Biochemist: The target is a Pseudomonas protein containing an antitoxin Xre/MbcA/ParS-like toxin-binding domain, and the binder is an 87-residue minibinder.

Target sequence, possibly just one domain: MLGTDTGQLSQVMVYKLTVKGFELKDVQDMLSISDLYSTNKIMSRIVGKSIRTIQRQGSSKQPAHLNSQQSAVAFQYAKVLEHATHVFGDQKLAEEWLGRPCKYLDGDVPLDVIDNPIGFQTVEDYLERIEYGVYQ

Starting binder: MSELARELLRLKGHSLTLALIAGEIEKEIKEELPPEEAEIIIEAMIEFMEAIEKSNFSKEERTRLYLLFFFLVDKFIEEYERRRRRR

How does this design sit on the target?

Structural biologist: It has no placement we can trust. The structures and binding effects here may be believable, but all are computed and none is measured. Each candidate carries replacements in the binder and is compared with the parent, the best design up to that point.

Biochemist: Will the target be bound less tightly after Leu9Met/Ile25Val?

Structural biologist: No, about as tightly, by prediction. These replacements in helices 1 and 2 exchange one hydrophobic side chain for another, and the binder's position remains uncertain. We keep the parent.

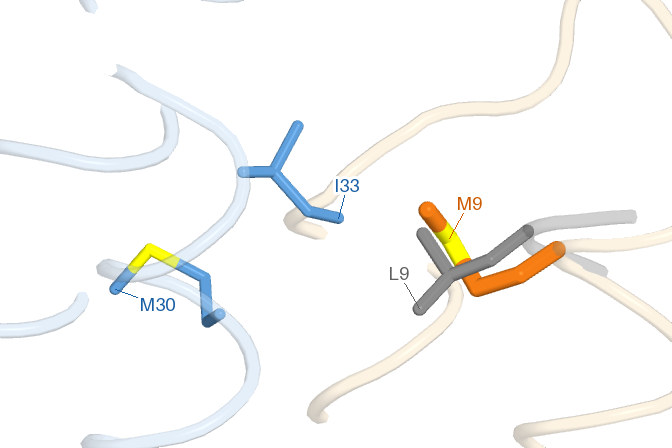
Leu9Met near target Met30 and Ile33, with the old side chain gray, the new one orange and target residues blue. These views use one predicted model apiece and draw its polar contacts as dashes; the discussion ignores those that don't recur across predictions.

Biochemist: If you tried Leu20Arg/Leu68Met, what would you anticipate for binding?

Structural biologist: A predicted decline, so both are dropped. Arginine brings charge to a hydrophobic position in helix 2, while position 68 in helix 4 stays nonpolar. Neither design docks convincingly, so contacts cannot explain the loss.

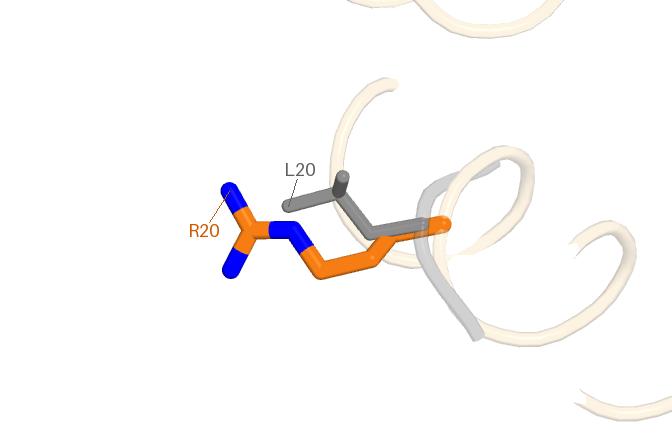
Leu20Arg, with no target residue close enough to show.

Biochemist: Rate Phe71His/Glu78Met: helps, hurts, or neutral?

Structural biologist: Neutral, as modelled. Helix 4 gets a more polar ring and loses an acid, but no dependable arrangement emerges. The parent stays.

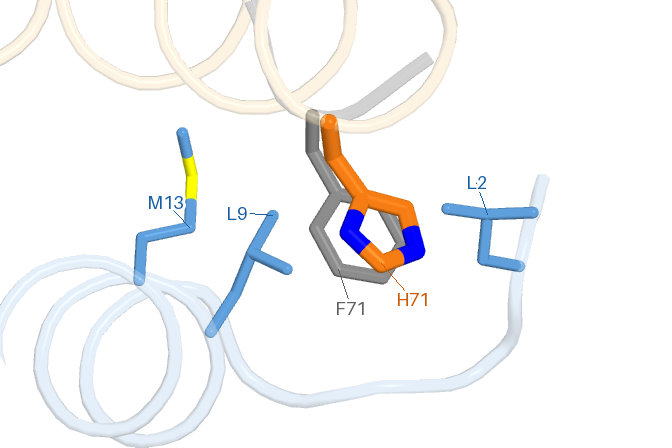
Phe71His with target Leu2, Leu9 and Met13.

Biochemist: Does Ser2Arg/Leu68Met weaken binding?

Structural biologist: No, predicted binding is about level. Met68 now rests against target Leu2, while Arg2, near the start of the binder, finds no lasting partner. That hydrophobic contact seems insufficient, and neither replacement is kept.

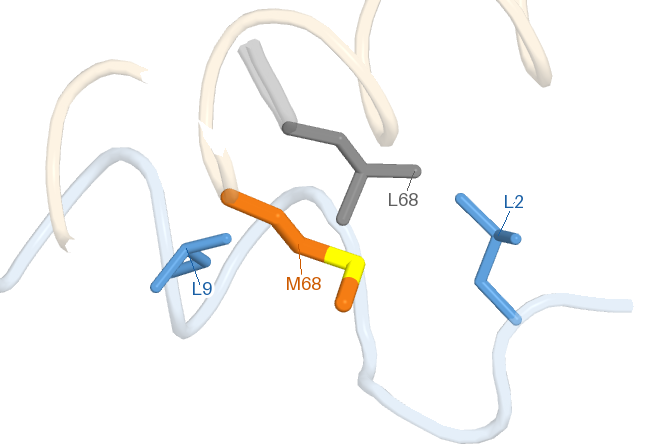
Leu68Met with target Leu2 and Leu9.

Biochemist: What would you expect from Ser2Glu/Leu16Phe?

Structural biologist: Essentially no computed change. An acid near the binder's amino terminus and an aromatic ring in helix 2 leave the docking unresolved, so the parent stands.

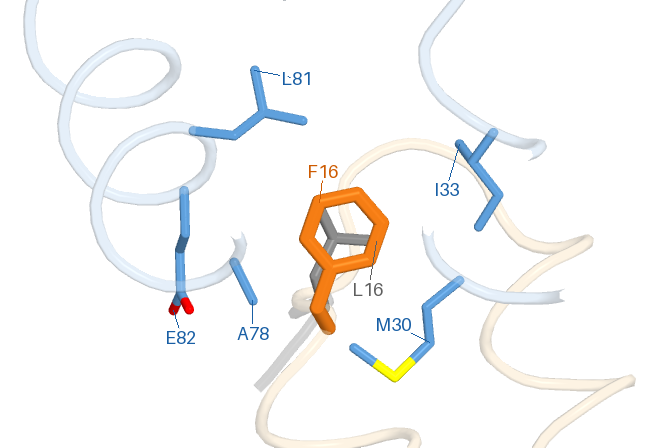
Leu16Phe with target Met30, Ile33, Ala78, Leu81 and Glu82.

Biochemist: Is Leu68Ile/Asp74Asn helpful, harmful or neutral?

Structural biologist: Neutral in the prediction. Ile68 meets target Leu2, as methionine does there. Asn74 removes a negative charge from helix 4 but makes no consistent contact. Neither is carried forward.

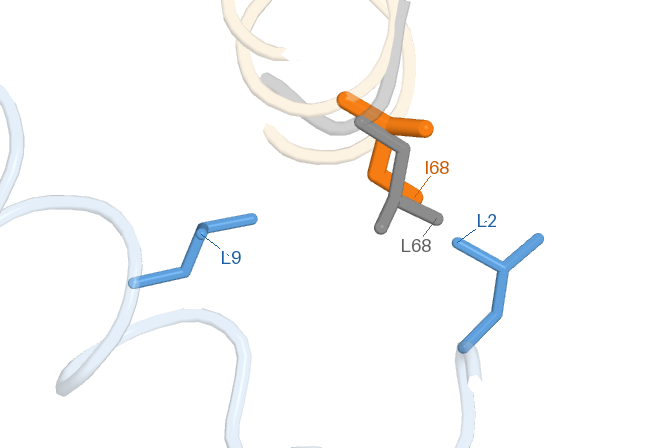
Leu68Ile with target Leu2 and Leu9.

Biochemist: Will the target be held less tightly after Leu16Gln/Leu20Met/Asp74Phe?

Structural biologist: No, far more tightly, by prediction, and this becomes the parent. The previously unplaced binder now engages through helices 2 and 4. Gln16 lies against target Ile33, and its backbone hydrogen-bonds to target Glu82. Met20 nestles against target Phe22 and Met30. Phe74 covers target Met13, Lys16 and Leu17, a largely nonpolar surface that plausibly suits a ring better than aspartate or asparagine. With the three arriving together, none can take sole credit.

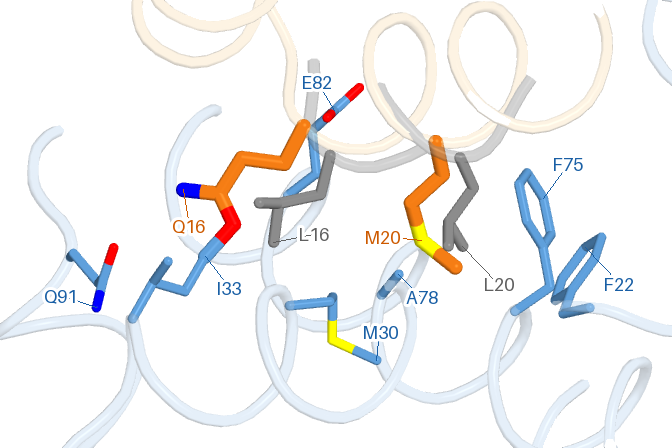
Leu16Gln/Leu20Met with target Phe22, Met30, Ile33 and Glu82.

Biochemist: What do you anticipate with Leu9Arg/Glu60Arg?

Structural biologist: A large predicted decline, with the docking no longer reliable, so both are dropped. Neither original residue touches the target steadily, and the contacts offer no explanation. Arginine might disturb the binder's own helical packing, but that is conjecture.

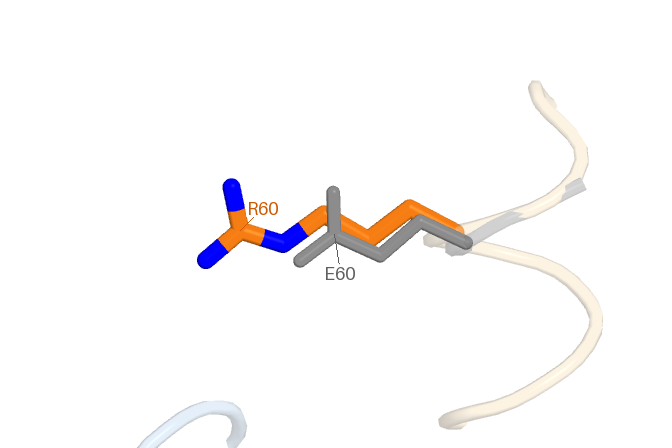
Glu60Arg, with no target residue within drawing distance.

Biochemist: How do you rate Leu67Ala/Glu78Lys?

Structural biologist: It hurts badly in the model, and we keep the parent. In helix 4, Leu67 leans on target Thr6 and Ser10, and Glu78 forms a salt bridge with target Lys16. Alanine has less reach, and lysine would face a like charge. Either could explain why the candidate loses its defined position.

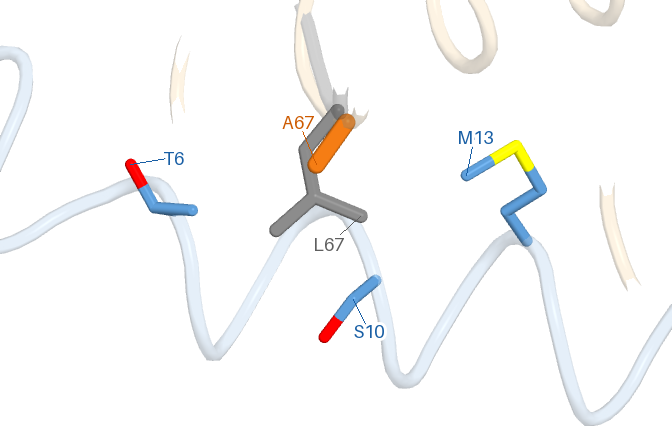
Leu67Ala with target Thr6, Ser10 and Met13.

Biochemist: Is binding looser after Lys27Arg/Leu68Lys?

Structural biologist: Yes, much looser as predicted, with no trustworthy placement, so neither stays. Lys27 in helix 2 contacts target Glu23 and pairs with target Asp26, while Leu68 only grazes target Leu2 and Leu9. Arginine keeps the charge but changes its shape, and Lys68 puts charge beside nonpolar residues. Their effects cannot be separated.

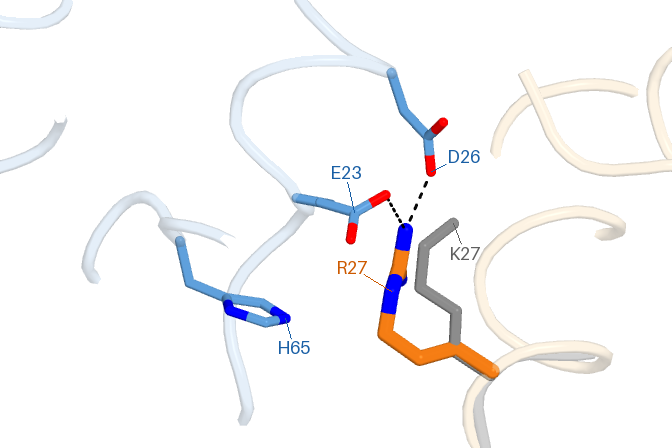
Lys27Arg with target Glu23, Asp26 and His65.

Biochemist: Suppose you tried Met20Gly/Glu24Asp. What would you expect?

Structural biologist: A steep computed decline, and the docking becomes uncertain. Glycine removes the side chain lying against target Phe22 and Met30 and may loosen helix 2. Glu24 touches target Leu17 and Phe22 and hydrogen-bonds to the backbone of target Glu23, though it sits near the like-charged target Asp26. Aspartate keeps that charge with less reach. The parent remains.

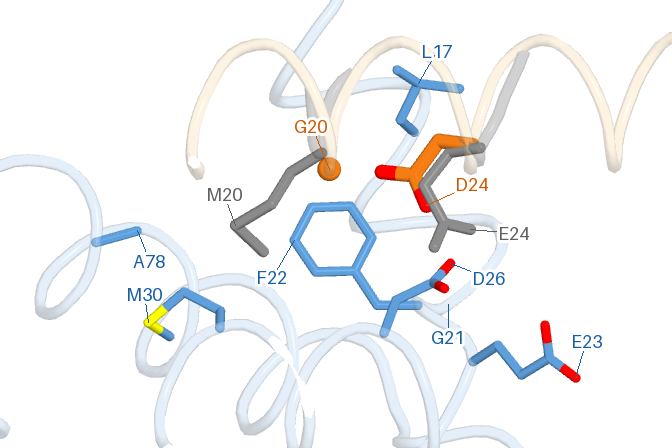
Met20Gly/Glu24Asp with target Leu17, Phe22, Glu23, Asp26 and Met30.

Biochemist: Rate Ala19Phe/Met20Leu: helps, hurts, or neutral?

Structural biologist: It helps predicted binding and becomes the parent. Ala19 has no steady partner, whereas Phe19 spreads across target Asp29, Met30 and Ile33. The restored Leu20 keeps methionine's contacts with target Phe22 and Met30 and adds target Asp26, Val27 and Phe75. Binder Gln16 also reaches target Ala78 and Leu81, and binder Met1 meets target Asp29. Together, this fuller packing appears to outweigh a lost salt bridge between binder Glu81 and target Lys20.

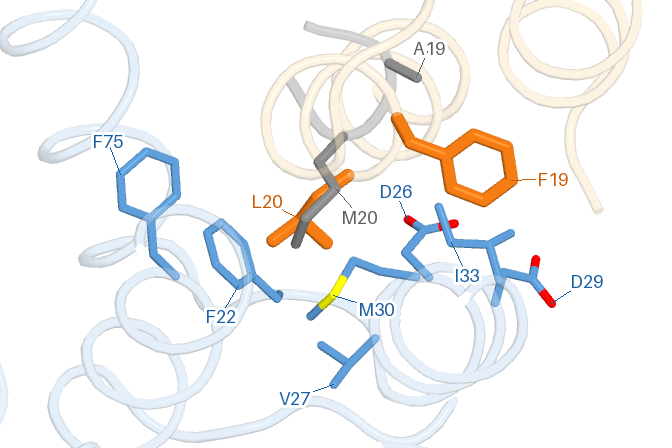
Ala19Phe/Met20Leu with target Phe22, Val27, Asp29, Met30, Ile33 and Phe75.

Biochemist: Will the grip weaken after Glu24Asp/Lys27Ser?

Structural biologist: Yes, greatly, in the prediction, and the binder's position becomes doubtful. In this parent, Glu24 still touches target Leu17 and Phe22, and Lys27 hydrogen-bonds to target His65. Shorter side chains may reach neither, while Asp24 retains a negative charge near target Asp26. Both are discarded.

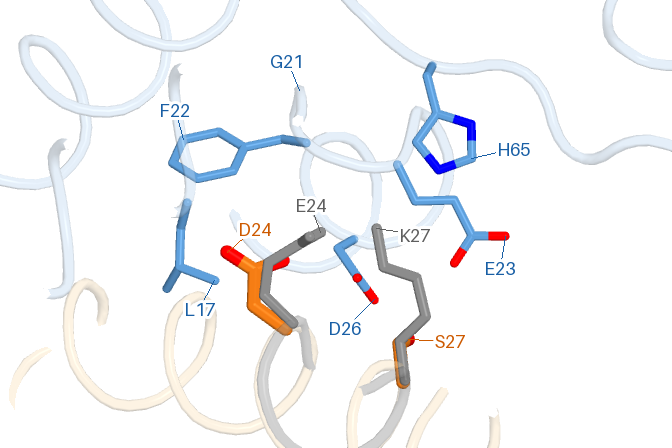
Glu24Asp/Lys27Ser with target Leu17, Phe22, Glu23, Asp26 and His65.

Biochemist: What outcome would you anticipate for Gly23Ala/Thr63Arg?

Structural biologist: Essentially no predicted change. Gly23 in helix 2 just brushes target Asp26, and alanine makes firmer contact. Arg63 in helix 4 forms a salt bridge with target Glu82, where threonine has no partner. Added contacts need not bring a gain, perhaps because water competes for exposed charges. The parent stays.

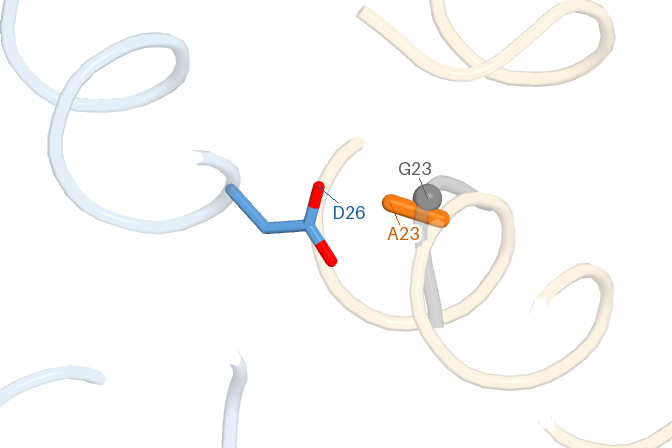
Gly23Ala with target Asp26.

Biochemist: Does Glu24Gly/Glu28Tyr help, hurt or do neither?

Structural biologist: It helps, as computed, giving a new parent. Gly24 gives up glutamate's hydrogen bond and only skims target Leu17 and Phe22, but removes the charge beside target Asp26. Tyr28 lies along target Lys20, keeping glutamate's packing without its salt bridge. The binder shifts: its Leu20 leaves target Asp26, and its Lys27 now hydrogen-bonds to the backbone of target Lys20 while merely resting on target His65. Relief of repulsion may contribute, which would fit the poor showing of both Asp24 candidates, but so may the tyrosine.

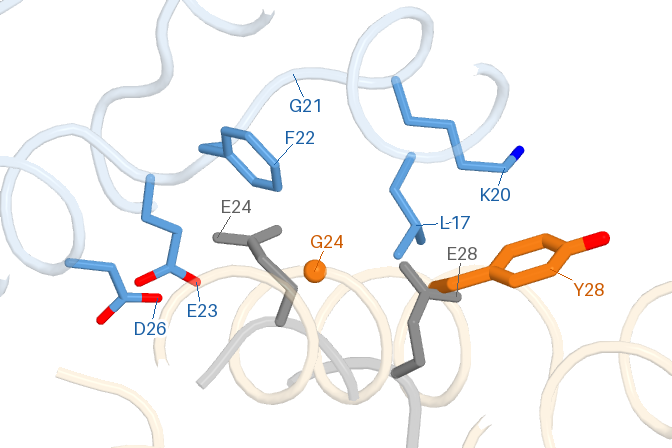
Glu24Gly/Glu28Tyr with target Leu17, Lys20, Phe22 and Asp26.

Biochemist: Will the target be bound less tightly after Lys27Arg/Thr63Arg?

Structural biologist: Yes, far less tightly by prediction, so both go. Arg27 keeps lysine's contacts and adds a hydrogen bond to target His65, while position 63 remains without a steady partner. However, the binder moves. Its Ile21 loses target Met13, its Met1 slides from target Asp29 to Asp26, and its Arg6 pairs with target Asp29 but approaches the like-charged target Lys25. The displacement may cost more than the new bonds return. Arg27 is the likelier cause, since Arg63 appears in an earlier neutral candidate, though with a different parent.

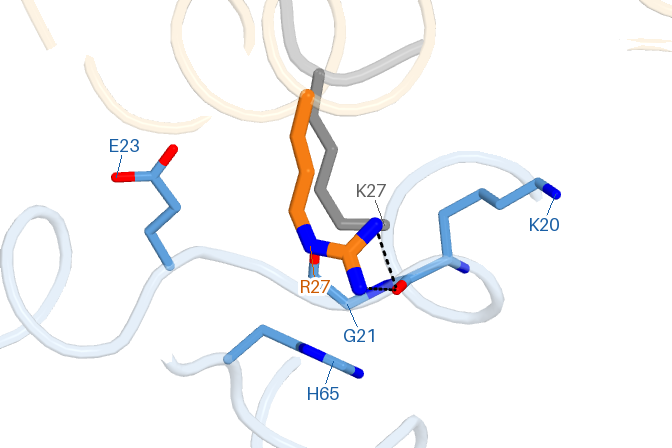
Lys27Arg with target Lys20, Gly21, Glu23 and His65.

Biochemist: If you tried Ser15Asn/Phe19Met/Phe71Pro, what would follow?

Structural biologist: A large modelled decline, so the parent is retained. Ser15, in the loop before helix 2, hydrogen-bonds to target Glu82, which asparagine hardly reaches. Phe19 covers target Asp26, Asp29 and Met30, while methionine contacts target Asp29 and Ile33. Pro71 loses phenylalanine's hold on target Leu9 and Met13 and could kink helix 4. New contacts from binder Gln16 to target Glu82 and binder Lys27 to target Gly21 apparently do not compensate.

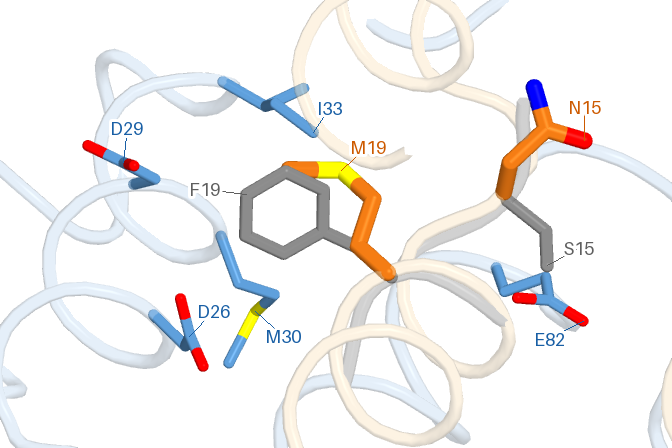
Ser15Asn/Phe19Met with target Asp26, Asp29, Met30, Ile33 and Glu82.

Biochemist: How would you rate Ser15Glu/Leu20Tyr/Ile25Tyr?

Structural biologist: It hurts predicted binding severely and leaves no convincing placement, so none is kept. Glu15 would face target Glu82 with a like charge, in place of serine's hydrogen bond. Leu20 fits among target Phe22, Val27, Met30 and Phe75, and Ile25 in the same helix touches target Leu17. Tyrosines may be too bulky for those spaces. Any of the three could be responsible.

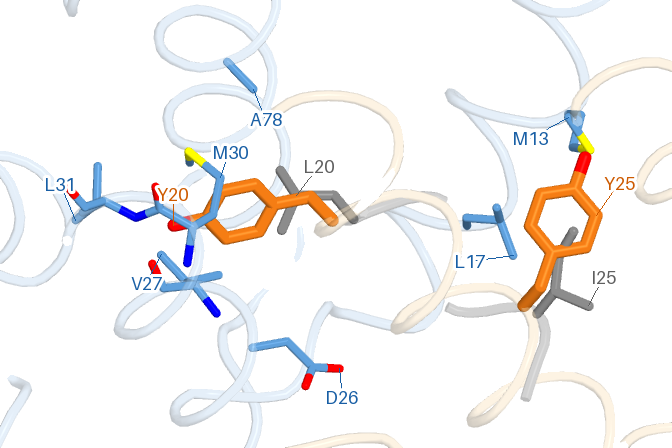
Leu20Tyr/Ile25Tyr with target Leu17, Val27 and Met30.

Biochemist: Does Gln16Leu/Arg84Lys loosen binding?

Structural biologist: No, it is predicted to tighten it, and both are kept. The restored Leu16 retains glutamine's contacts with target Met30, Ala78 and Leu81, adds target Ile33, and hydrogen-bonds through its backbone to target Glu82. The binder shifts, and its Met1 leaves target Asp29. Neither residue at position 84 engages the target steadily, so the gain probably comes from giving a hydrophobic patch a nonpolar partner.

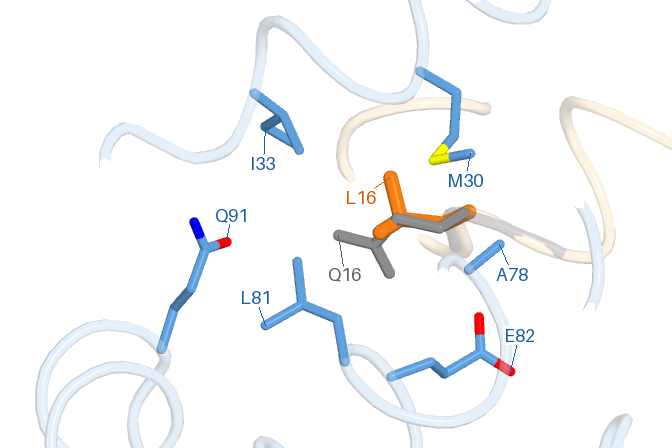
Gln16Leu with target Met30, Ile33, Ala78, Leu81 and Glu82.

Biochemist: Which design is best overall?

Structural biologist: That last candidate, with a confidently modelled interface and far better predicted binding than the start. Positions 16 and 20 are leucine again, so the net replacements are Ala19Phe/Glu24Gly/Glu28Tyr/Asp74Phe/Arg84Lys.

Its sequence is: MSELARELLRLKGHSLTLFLIAGGIEKYIKEELPPEEAEIIIEAMIEFMEAIEKSNFSKEERTRLYLLFFFLVFKFIEEYERRKRRR

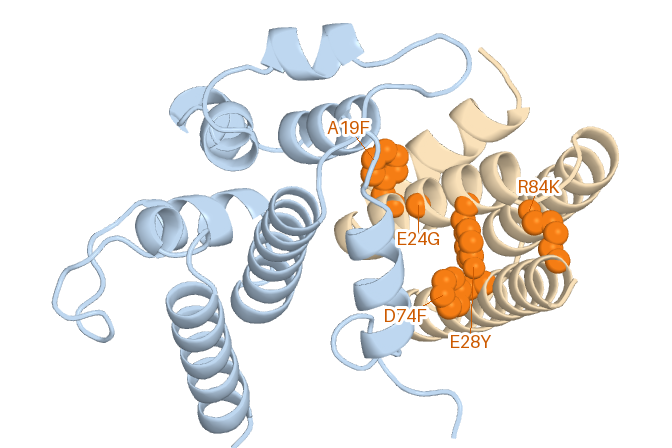
The final complex, with the target pale blue, the binder pale orange and side chains that differ from the start as orange spheres.

Biochemist: So what does this target want from a binder?

Structural biologist: The predictions favor a hydrophobic face on helix 2. Binder Leu16, Leu20 and Ile21 supply medium-sized aliphatic side chains to a target surface that includes Met13, Leu17, Phe22, Val27, Met30, Ile33, Phe75 and Leu81, and binder Ile25 adds to the cover of target Leu17. Aromatic rings suit binder position 19, over target Met30, and position 28, along target Lys20. Helix 4 contributes Phe71 and Phe74 around target Met13, and Leu67 against target Thr6.

Polar contacts border that face. Binder Ser15 and Thr17 offer small hydroxyl side chains near target Glu82, and both hydrogen-bond to it. Binder Lys12 and Lys27 bond to the target backbone at Asp29 and Lys20, respectively, and binder Glu78 pairs with target Lys16.

The predictions disfavor glycine, tyrosine or arginine at binder position 20, an acid at 15 or 24, replacing Lys27, shrinking Leu67, proline at 71 and a positive charge at 78. Each was changed alongside something else, so these cautions are inferences. Overall, they favor well-fitted nonpolar packing with no like charges facing each other, more than simply adding polar bonds.